The target is a methionine aminopeptidase from Metabacillus, or possibly one domain of it: MKLLTFLENWYDANRKKHIEKMRLEGKCPICKGVGFETIATTYIGHTVECHSCNGTGLYTEWEKSNV
The starting binder, a minibinder of 94 residues, is: SPPTLEFEFDDSKGHLSSEEMIDKVLDFIRRSFSRNGFLADASAERLSKDIVKITITIIEKIPPEPDAFLQSIEDAIEFATDMMDAMRDFVENN

Structure prediction before any mutation:
Amino acid sequence: MKLLTFLENWYDANRKKHIEKMRLEGKCPICKGVGFETIATTYIGHTVECHSCNGTGLYTEWEKSNV
Amino acid sequence: SPPTLEFEFDDSKGHLSSEEMIDKVLDFIRRSFSRNGFLADASAERLSKDIVKITITIIEKIPPEPDAFLQSIEDAIEFATDMMDAMRDFVENN
Repeated sequence: MKLLTFLENWYDANRKKHIEKMRLEGKCPICKGVGFETIATTYIGHTVECHSCNGTGLYTEWEKSNV
Repeated sequence: SPPTLEFEFDDSKGHLSSEEMIDKVLDFIRRSFSRNGFLADASAERLSKDIVKITITIIEKIPPEPDAFLQSIEDAIEFATDMMDAMRDFVENN
């Protein structure tokens, strides 16, 4: 197995494993159920609603964006 | 302060022996981050015949691809670490 094929398979497996774990827990895969993120990257230190789940932290809300 | 991560690889089996393969691995790393909304720099330095060092700097957030699954800088650091650990196991044992 070539190195690049290994990396591609690892990436896909890692992503699928994370999404399945979140599905079983009912949590949005992006924010891991929190529903928000504190942004401190560029002069802004405030909480931003997780866009992927519309701030709910729910897998079902994230799934709607990925239908 | 963009996080910078360094990783060393035992390349005695030659998986990273060509400049072309190193370039493709660096490209893969950059693409993996850009898909998830992170602009990253990735570079490599051969420290000896058998040792390659890869350096990853997570520079800033950019618009993610629809299939992104990472959000925070902390997620990105853990992802980078997990990927490099998996790659190290592969290059040293195969």

The site is mostly helical. Target residues L3, L4, F6, L7, W10 and Y11 offer a greasy, partly aromatic surface, with E8, N14, R15 and H18 adding polarity and charge. Loop residues M1, K2, P29, I30 and K32 lie around it, as does E37 on a strand. The binder answers with two helices and a loop. Helix 1 lays V25 and F28 against the target helix, helix 2 brings F79, M83, A86, M87 and F90, and the loop around D67 to Q71 reaches R15, I30 and E37.

All structures and binding effects here are computed, not measured: each verdict rests on how a structure prediction model judged the interface. Each candidate is built on the incumbent, the best design so far, and replaces it only if its predicted binding is stronger.

The first candidate carries Q71L. In the binder's loop, Q71 packs against target residues I30, C31 and E37. Computed for Q71L: essentially unaltered binding, so the incumbent stays. L71 keeps all three contacts, which suggests that the glutamine's polar end matters little here.

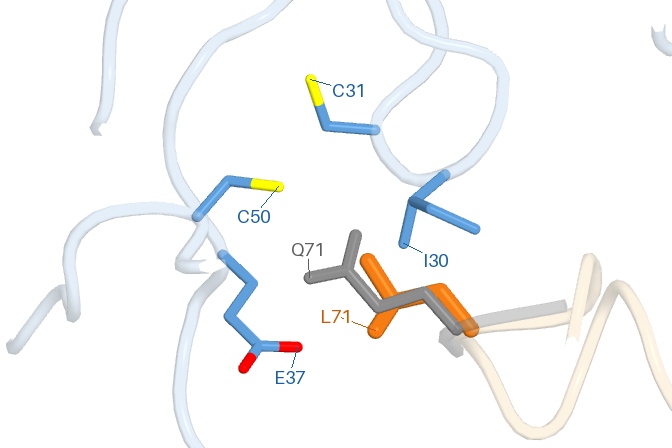
Close-up of Q71L, with the old side chain in gray, the new one in orange and target residues I30, C31, E37 and C50 in blue. The close-ups each come from a single predicted structure, whose polar contacts are dashed; the description keeps to bonds found in a majority of the models.

The next swap is L70R, in the same loop, where L70 makes no steady contact with the target. Relative to the incumbent, L70R is predicted to bind the target better, and it is carried forward. R70 shares a backbone-to-backbone hydrogen bond with the target's I30, while neighboring F69 leaves Y11 and gains I19, P29 and I30. A charged side chain may simply suit this loop edge better than an oily one.

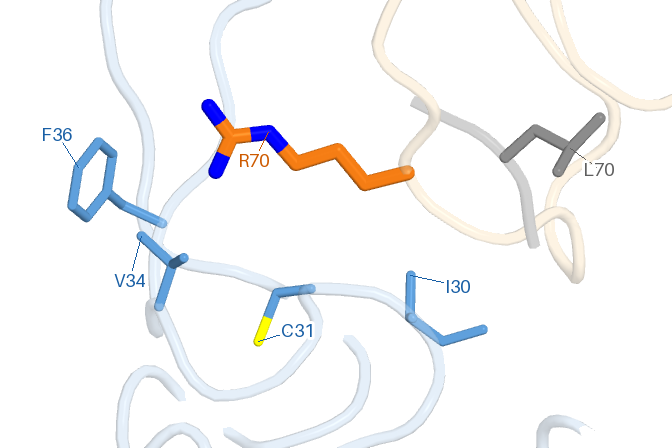
Close-up of L70R, the old binder laid onto the new pose, with target residues I30, C31, V34 and F36.

Now three swaps arrive together: F28H, R35A and F90S. F28 packs on L7 and E8, R35 on Y11, and F90, near the end of helix 2, on M1, K2, L3 and F6. Following these swaps, the target is predicted to be bound worse than by the incumbent, which is retained. H28 touches L7 and Y11 and hydrogen-bonds to the backbone of E8, and A35 reaches Y11 and R15, but S90 keeps only F6. The binder also shifts, and N36 loses its hydrogen bond to Y11. Lost greasy surface is a likely cause, though the swaps cannot be separated.

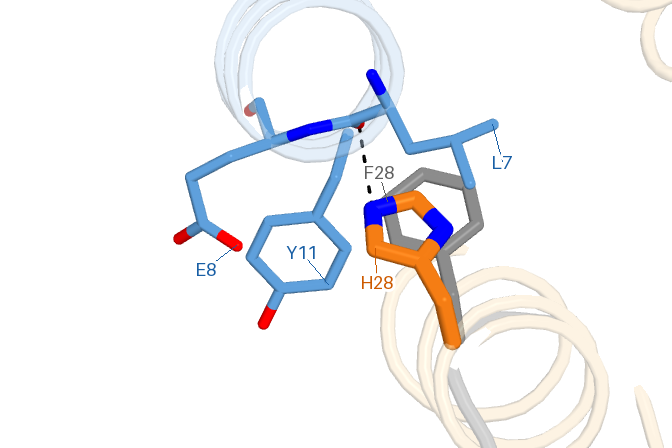
Close-up of F28H, the old binder laid onto the new pose, with target residues L7, E8 and Y11.

Another candidate combines K24P, F69Y and F79Y. K24 packs on L4 from helix 1, F69 on R15, H18, I19, P29 and I30, and F79 on W10 and Y11. Should these swaps be made, recognition of the target is expected to deteriorate; the incumbent holds. P24 makes little contact with L4, and Y69 gives up R15 and I19, while Y79 keeps both its partners. Elsewhere, M21 leaves L3 and L4. The added hydroxyls may be poorly placed in oily contacts, but no single swap can be blamed.

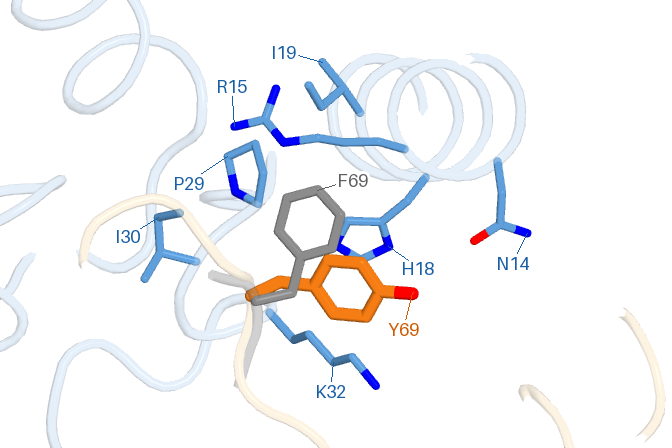
Close-up of F69Y, with target residues N14, R15, H18, I19, P29, I30 and K32.

A68E, R70S and F90Y come next. A68 lies only loosely near R15 and I30, R70 holds its backbone bond to I30, and F90 covers M1, K2, L3 and F6. Computed for the trio: weaker binding, and no change of incumbent. E68 forms a salt bridge with R15 and S70 keeps the backbone bond, yet Y90 retains only L3 and F6. Placing a polar hydroxyl at a greasy contact may outweigh the new charge pair.

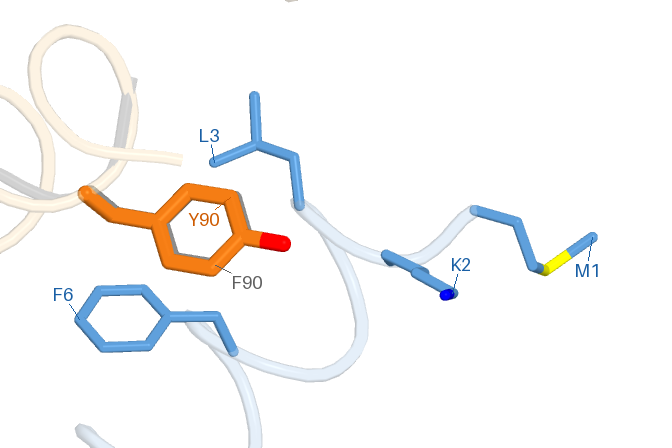
Close-up of F90Y, with target residues M1, K2, L3 and F6.

The following candidate joins D67Y, A86Y and M87F. D67 pairs with R15 through both a backbone hydrogen bond and a salt bridge. On helix 2, A86 sits against F6 and W10, and M87 against L3 and L7. Relative to the incumbent, this candidate is predicted to bind far worse and is set aside. Y86 and F87 keep their partners, but Y67 has only loose contact with R15, and L16 and V25 both leave L3. Losing the negative charge opposite R15 is one plausible cost, not isolated here.

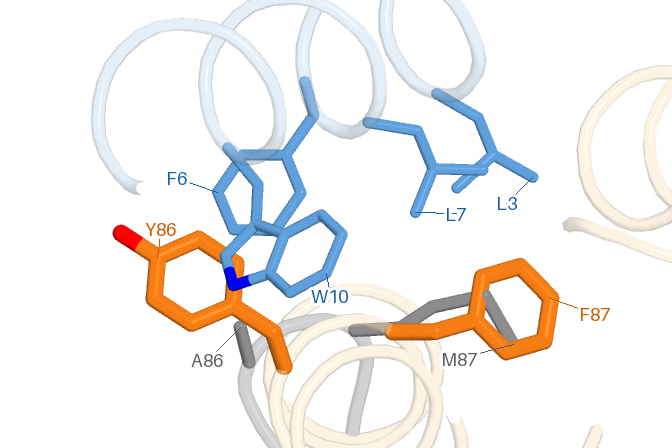
Close-up of M87F and A86Y, with target residues L3, F6, L7 and W10.

K24V, M83F and V91Y are then tried together. K24 packs on L4, M83 on W10 and V91 on L3. Following these swaps, the target is predicted to be bound much worse than by the incumbent, which remains. V24 still meets L4, and F83 adds L7 to W10, but Y91 finds no steady partner. Tyrosine may be too large or too polar for valine's place, though the other two swaps could contribute.

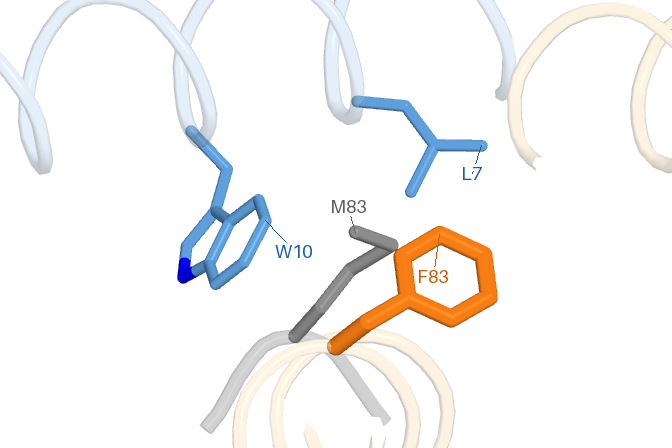
Close-up of M83F, with target residues L7 and W10.

A single swap, A86L, returns to the small helix 2 residue lying against F6 and W10. Should A86L be made, recognition of the target is predicted to deteriorate, and the incumbent is kept. L86 touches the same two residues, and K61 gains a salt bridge with E37, but L16, M21 and V25 all leave L3. The likely reason is size: leucine's extra bulk seems to crowd a close contact.

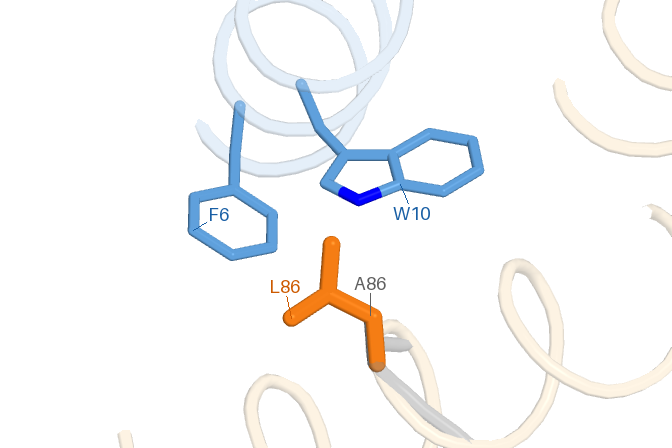
Close-up of A86L, the old binder laid onto the new pose, with target residues F6 and W10.

D75K falls near the start of helix 2, where D75 forms a salt bridge with the target's K32. Computed for D75K: weaker binding, so the incumbent stands. K75 has little contact with K32, and F69 loses I19, P29 and I30, although R35 gains a salt bridge with E8. Two positive charges facing each other would be expected to repel.

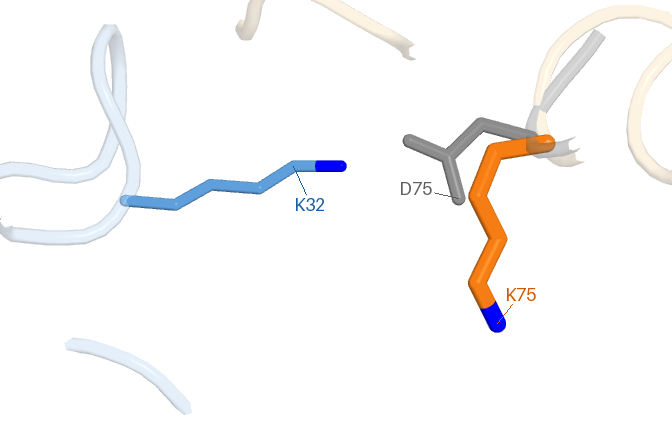
Close-up of D75K, with target residue K32.

L16P alters the loop before helix 1, where L16 packs on L3. Relative to the incumbent, L16P is predicted to bind far worse and is not kept. P16 has no steady contact, the binder shifts, and M21 leaves L3 while F69 leaves R15 and H18. V25 and F28 pick up L4, and F28 also Y11, evidently without compensating. Proline's smaller, more rigid side chain probably cannot replace leucine's reach.

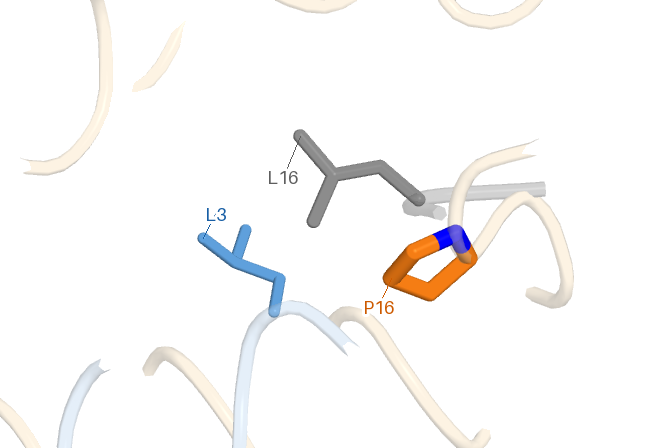
Close-up of L16P, the old binder laid onto the new pose, with target residue L3.

V25I, F69L and M83D form the next set. V25 packs on L3 and L7, F69 on R15, H18, I19, P29 and I30, and M83 on W10. Following these swaps, the target is predicted to be bound far worse than by the incumbent, which carries on. The model settles on no trustworthy placement, so there are no new contacts to interpret. A charge at 83, facing greasy W10, is a plausible but unproven culprit.

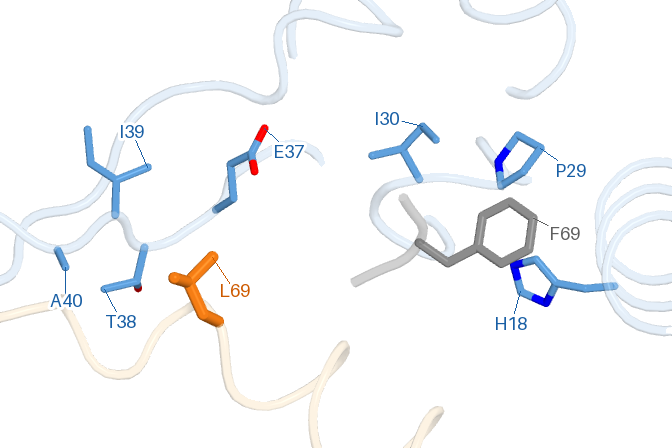
Close-up of F69L, the variant laid onto the earlier design's pose, with target residues H18, P29, I30, E37, T38, I39 and A40.

The candidate after that bears L16I, F28I and D75V. L16 packs on L3, F28 on L7 and E8, and D75 pairs with K32. Should these swaps be made, recognition of the target is expected to deteriorate badly; the incumbent survives. I16 and V75 have only slight contact with their old partners, I28 moves to L4, and N36 loses its bond to Y11 as the binder shifts. Removing the charge opposite K32 probably hurts, but its share is unknown.

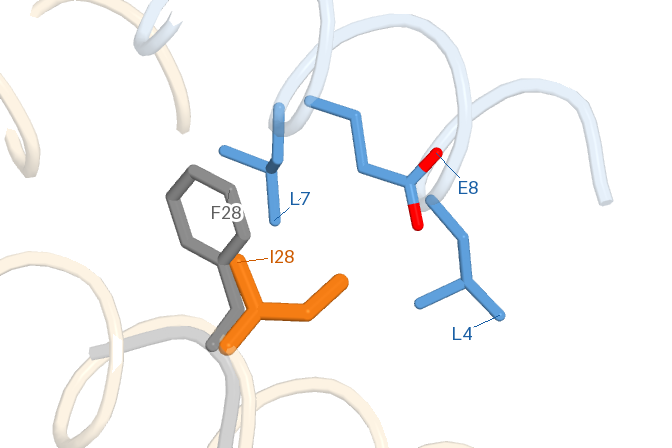
Close-up of F28I, the old binder laid onto the new pose, with target residues L4, L7 and E8.

D67N, F79I and D82E follow. D67 is bound to R15 by its backbone and its charge, F79 packs on W10 and Y11, and D82 on W10. Computed for this set: weaker binding, with the incumbent unchanged. N67 has no steady contact, I79 keeps W10 but not Y11, and E82 holds W10. Nearby, F69 leaves P29 and I30, and R70 loses its backbone bond to I30. Asparagine's lack of charge is a likely factor opposite R15.

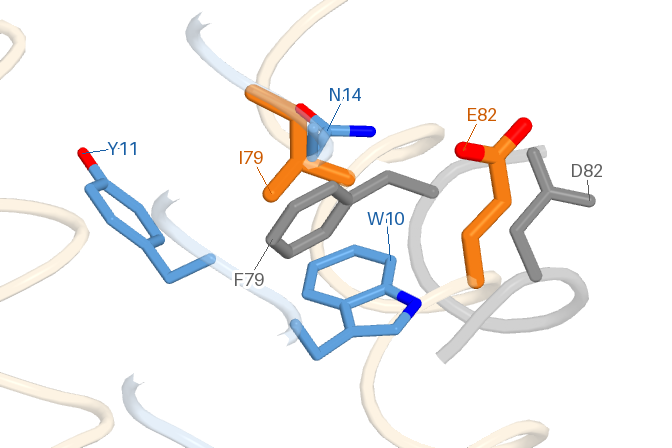
Close-up of F79I and D82E, with target residues W10, Y11 and N14.

K24P reappears, now with F69I and F79W. The old residues touch L4 (K24), the stretch from R15 to I30 (F69), and W10 and Y11 (F79). Relative to the incumbent, this candidate is predicted to bind the target better, and it becomes the new incumbent. P24 has scant contact with L4, and I69 keeps only R15 and H18, but W79 holds W10 and Y11, and F28 adds L4 and Y11. Tryptophan's broad aromatic face may suit W10 and Y11. Since K24P also occurs in the weaker set with two tyrosines, the choices at 69 and 79 must matter to the model, singly or jointly.

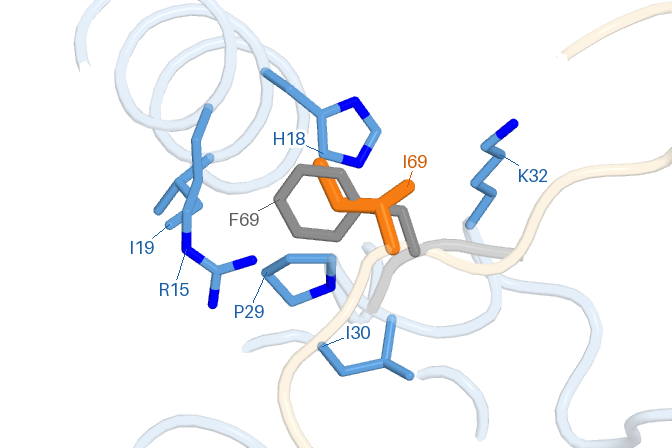
Close-up of F69I, with target residues R15, H18, I19, P29, I30 and K32.

R35K, R70F and A86G are built on this new incumbent. R35 packs on Y11, and A86 on F6 and W10. R70 now does more: besides its backbone bonds to I30 and K32, it packs on I30 and forms a salt bridge with E37. Following these swaps, the target is predicted to be bound far worse than by the incumbent, which is retained. K35, F70 and G86 all have only loose contact, although I69 gains a backbone hydrogen bond to H18. Phenylalanine cannot replace the charge facing E37, a probable but not isolated loss.

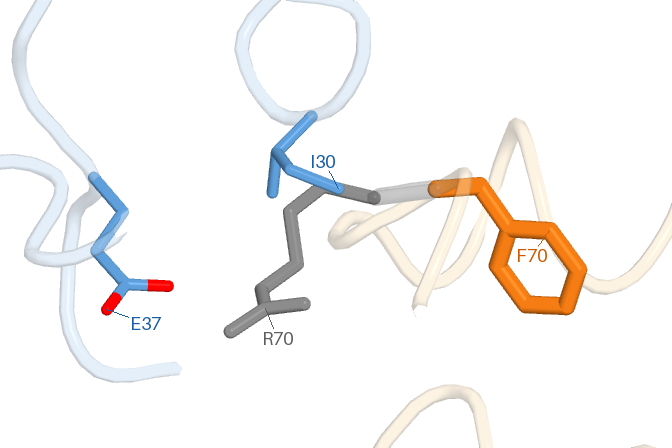
Close-up of R70F, with target residues I30 and E37.

Another set contains H15W, V25P and R70V. H15 lies loosely near L3, V25 packs on L3 and L7, and R70 holds I30, K32 and E37. Should these swaps be made, recognition of the target is predicted to deteriorate sharply, and the incumbent stays. W15 packs on K2 and P25 keeps L3 but not L7, while V70 makes no steady contact. L16 also leaves L3. Again the missing positive charge at 70 may contribute, alongside the other changes.

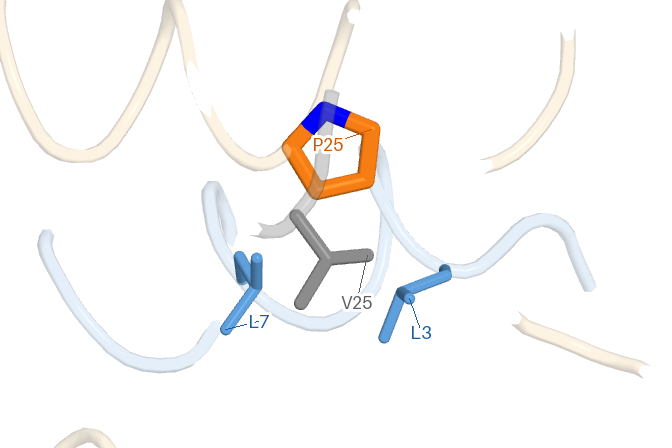
Close-up of V25P, with target residues L3 and L7.

L16F stands alone, at the loop residue that packs on L3. Computed for L16F: far weaker binding, so the incumbent is not displaced. F16 still packs on L3, so the contacts do not explain the fall; phenylalanine's greater bulk may fit poorly.

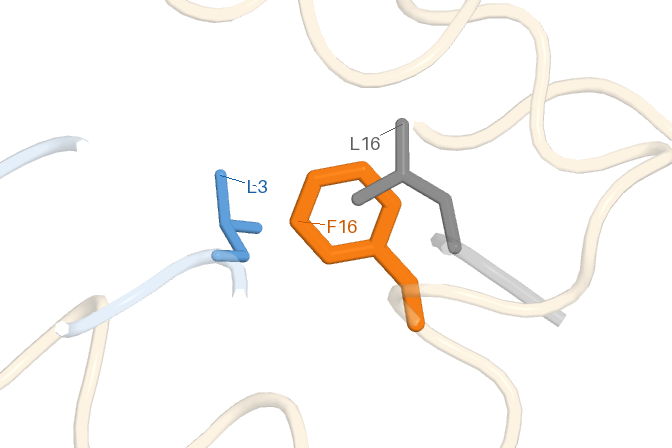
Close-up of L16F, with target residue L3.

The overall best is therefore the incumbent carrying K24P, F69I, L70R and F79W, predicted to bind far better than the starting design: SPPTLEFEFDDSKGHLSSEEMIDPVLDFIRRSFSRNGFLADASAERLSKDIVKITITIIEKIPPEPDAIRQSIEDAIEWATDMMDAMRDFVENN

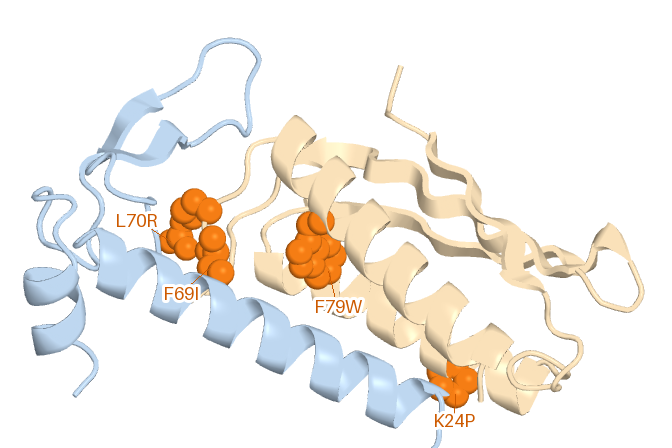
The whole final complex, with the target in pale blue, the binder in pale orange and the side chains that differ from the start as orange spheres.

What does this target want from a binder? The predictions favor a greasy core with charges placed around it. Against L3, leucine at binder position 16 is the clearest requirement: proline and phenylalanine each fail alone in the model, and isoleucine fares badly in company. Position 86, facing F6 and W10, favors small alanine. Leucine alone is predicted to be worse, and tyrosine and glycine appear only in weaker sets.

Phenylalanine at 28 and 90 looks worth keeping, since every set that replaces either one is predicted to lose, though none isolates the effect. At 79, tryptophan is the promising aromatic for W10 and Y11, with the caveat that it arrived alongside isoleucine at 69 and proline at 24.

Charge should complement the target. An acid at 75 suits K32, and lysine there is predicted to weaken binding by itself. An acid at 67 probably suits R15, though its replacements were tested only in groups. Arginine at 70 improves the modelled binding alone and, in the final design, pairs with E37. Position 71 is more forgiving, accepting glutamine or leucine.

What to avoid, on these predictions, is bulk at 86, a positive charge facing K32, and any casual replacement of L16. A retained contact is no guarantee either: L86 and F16 both keep their partners and are still predicted to bind worse.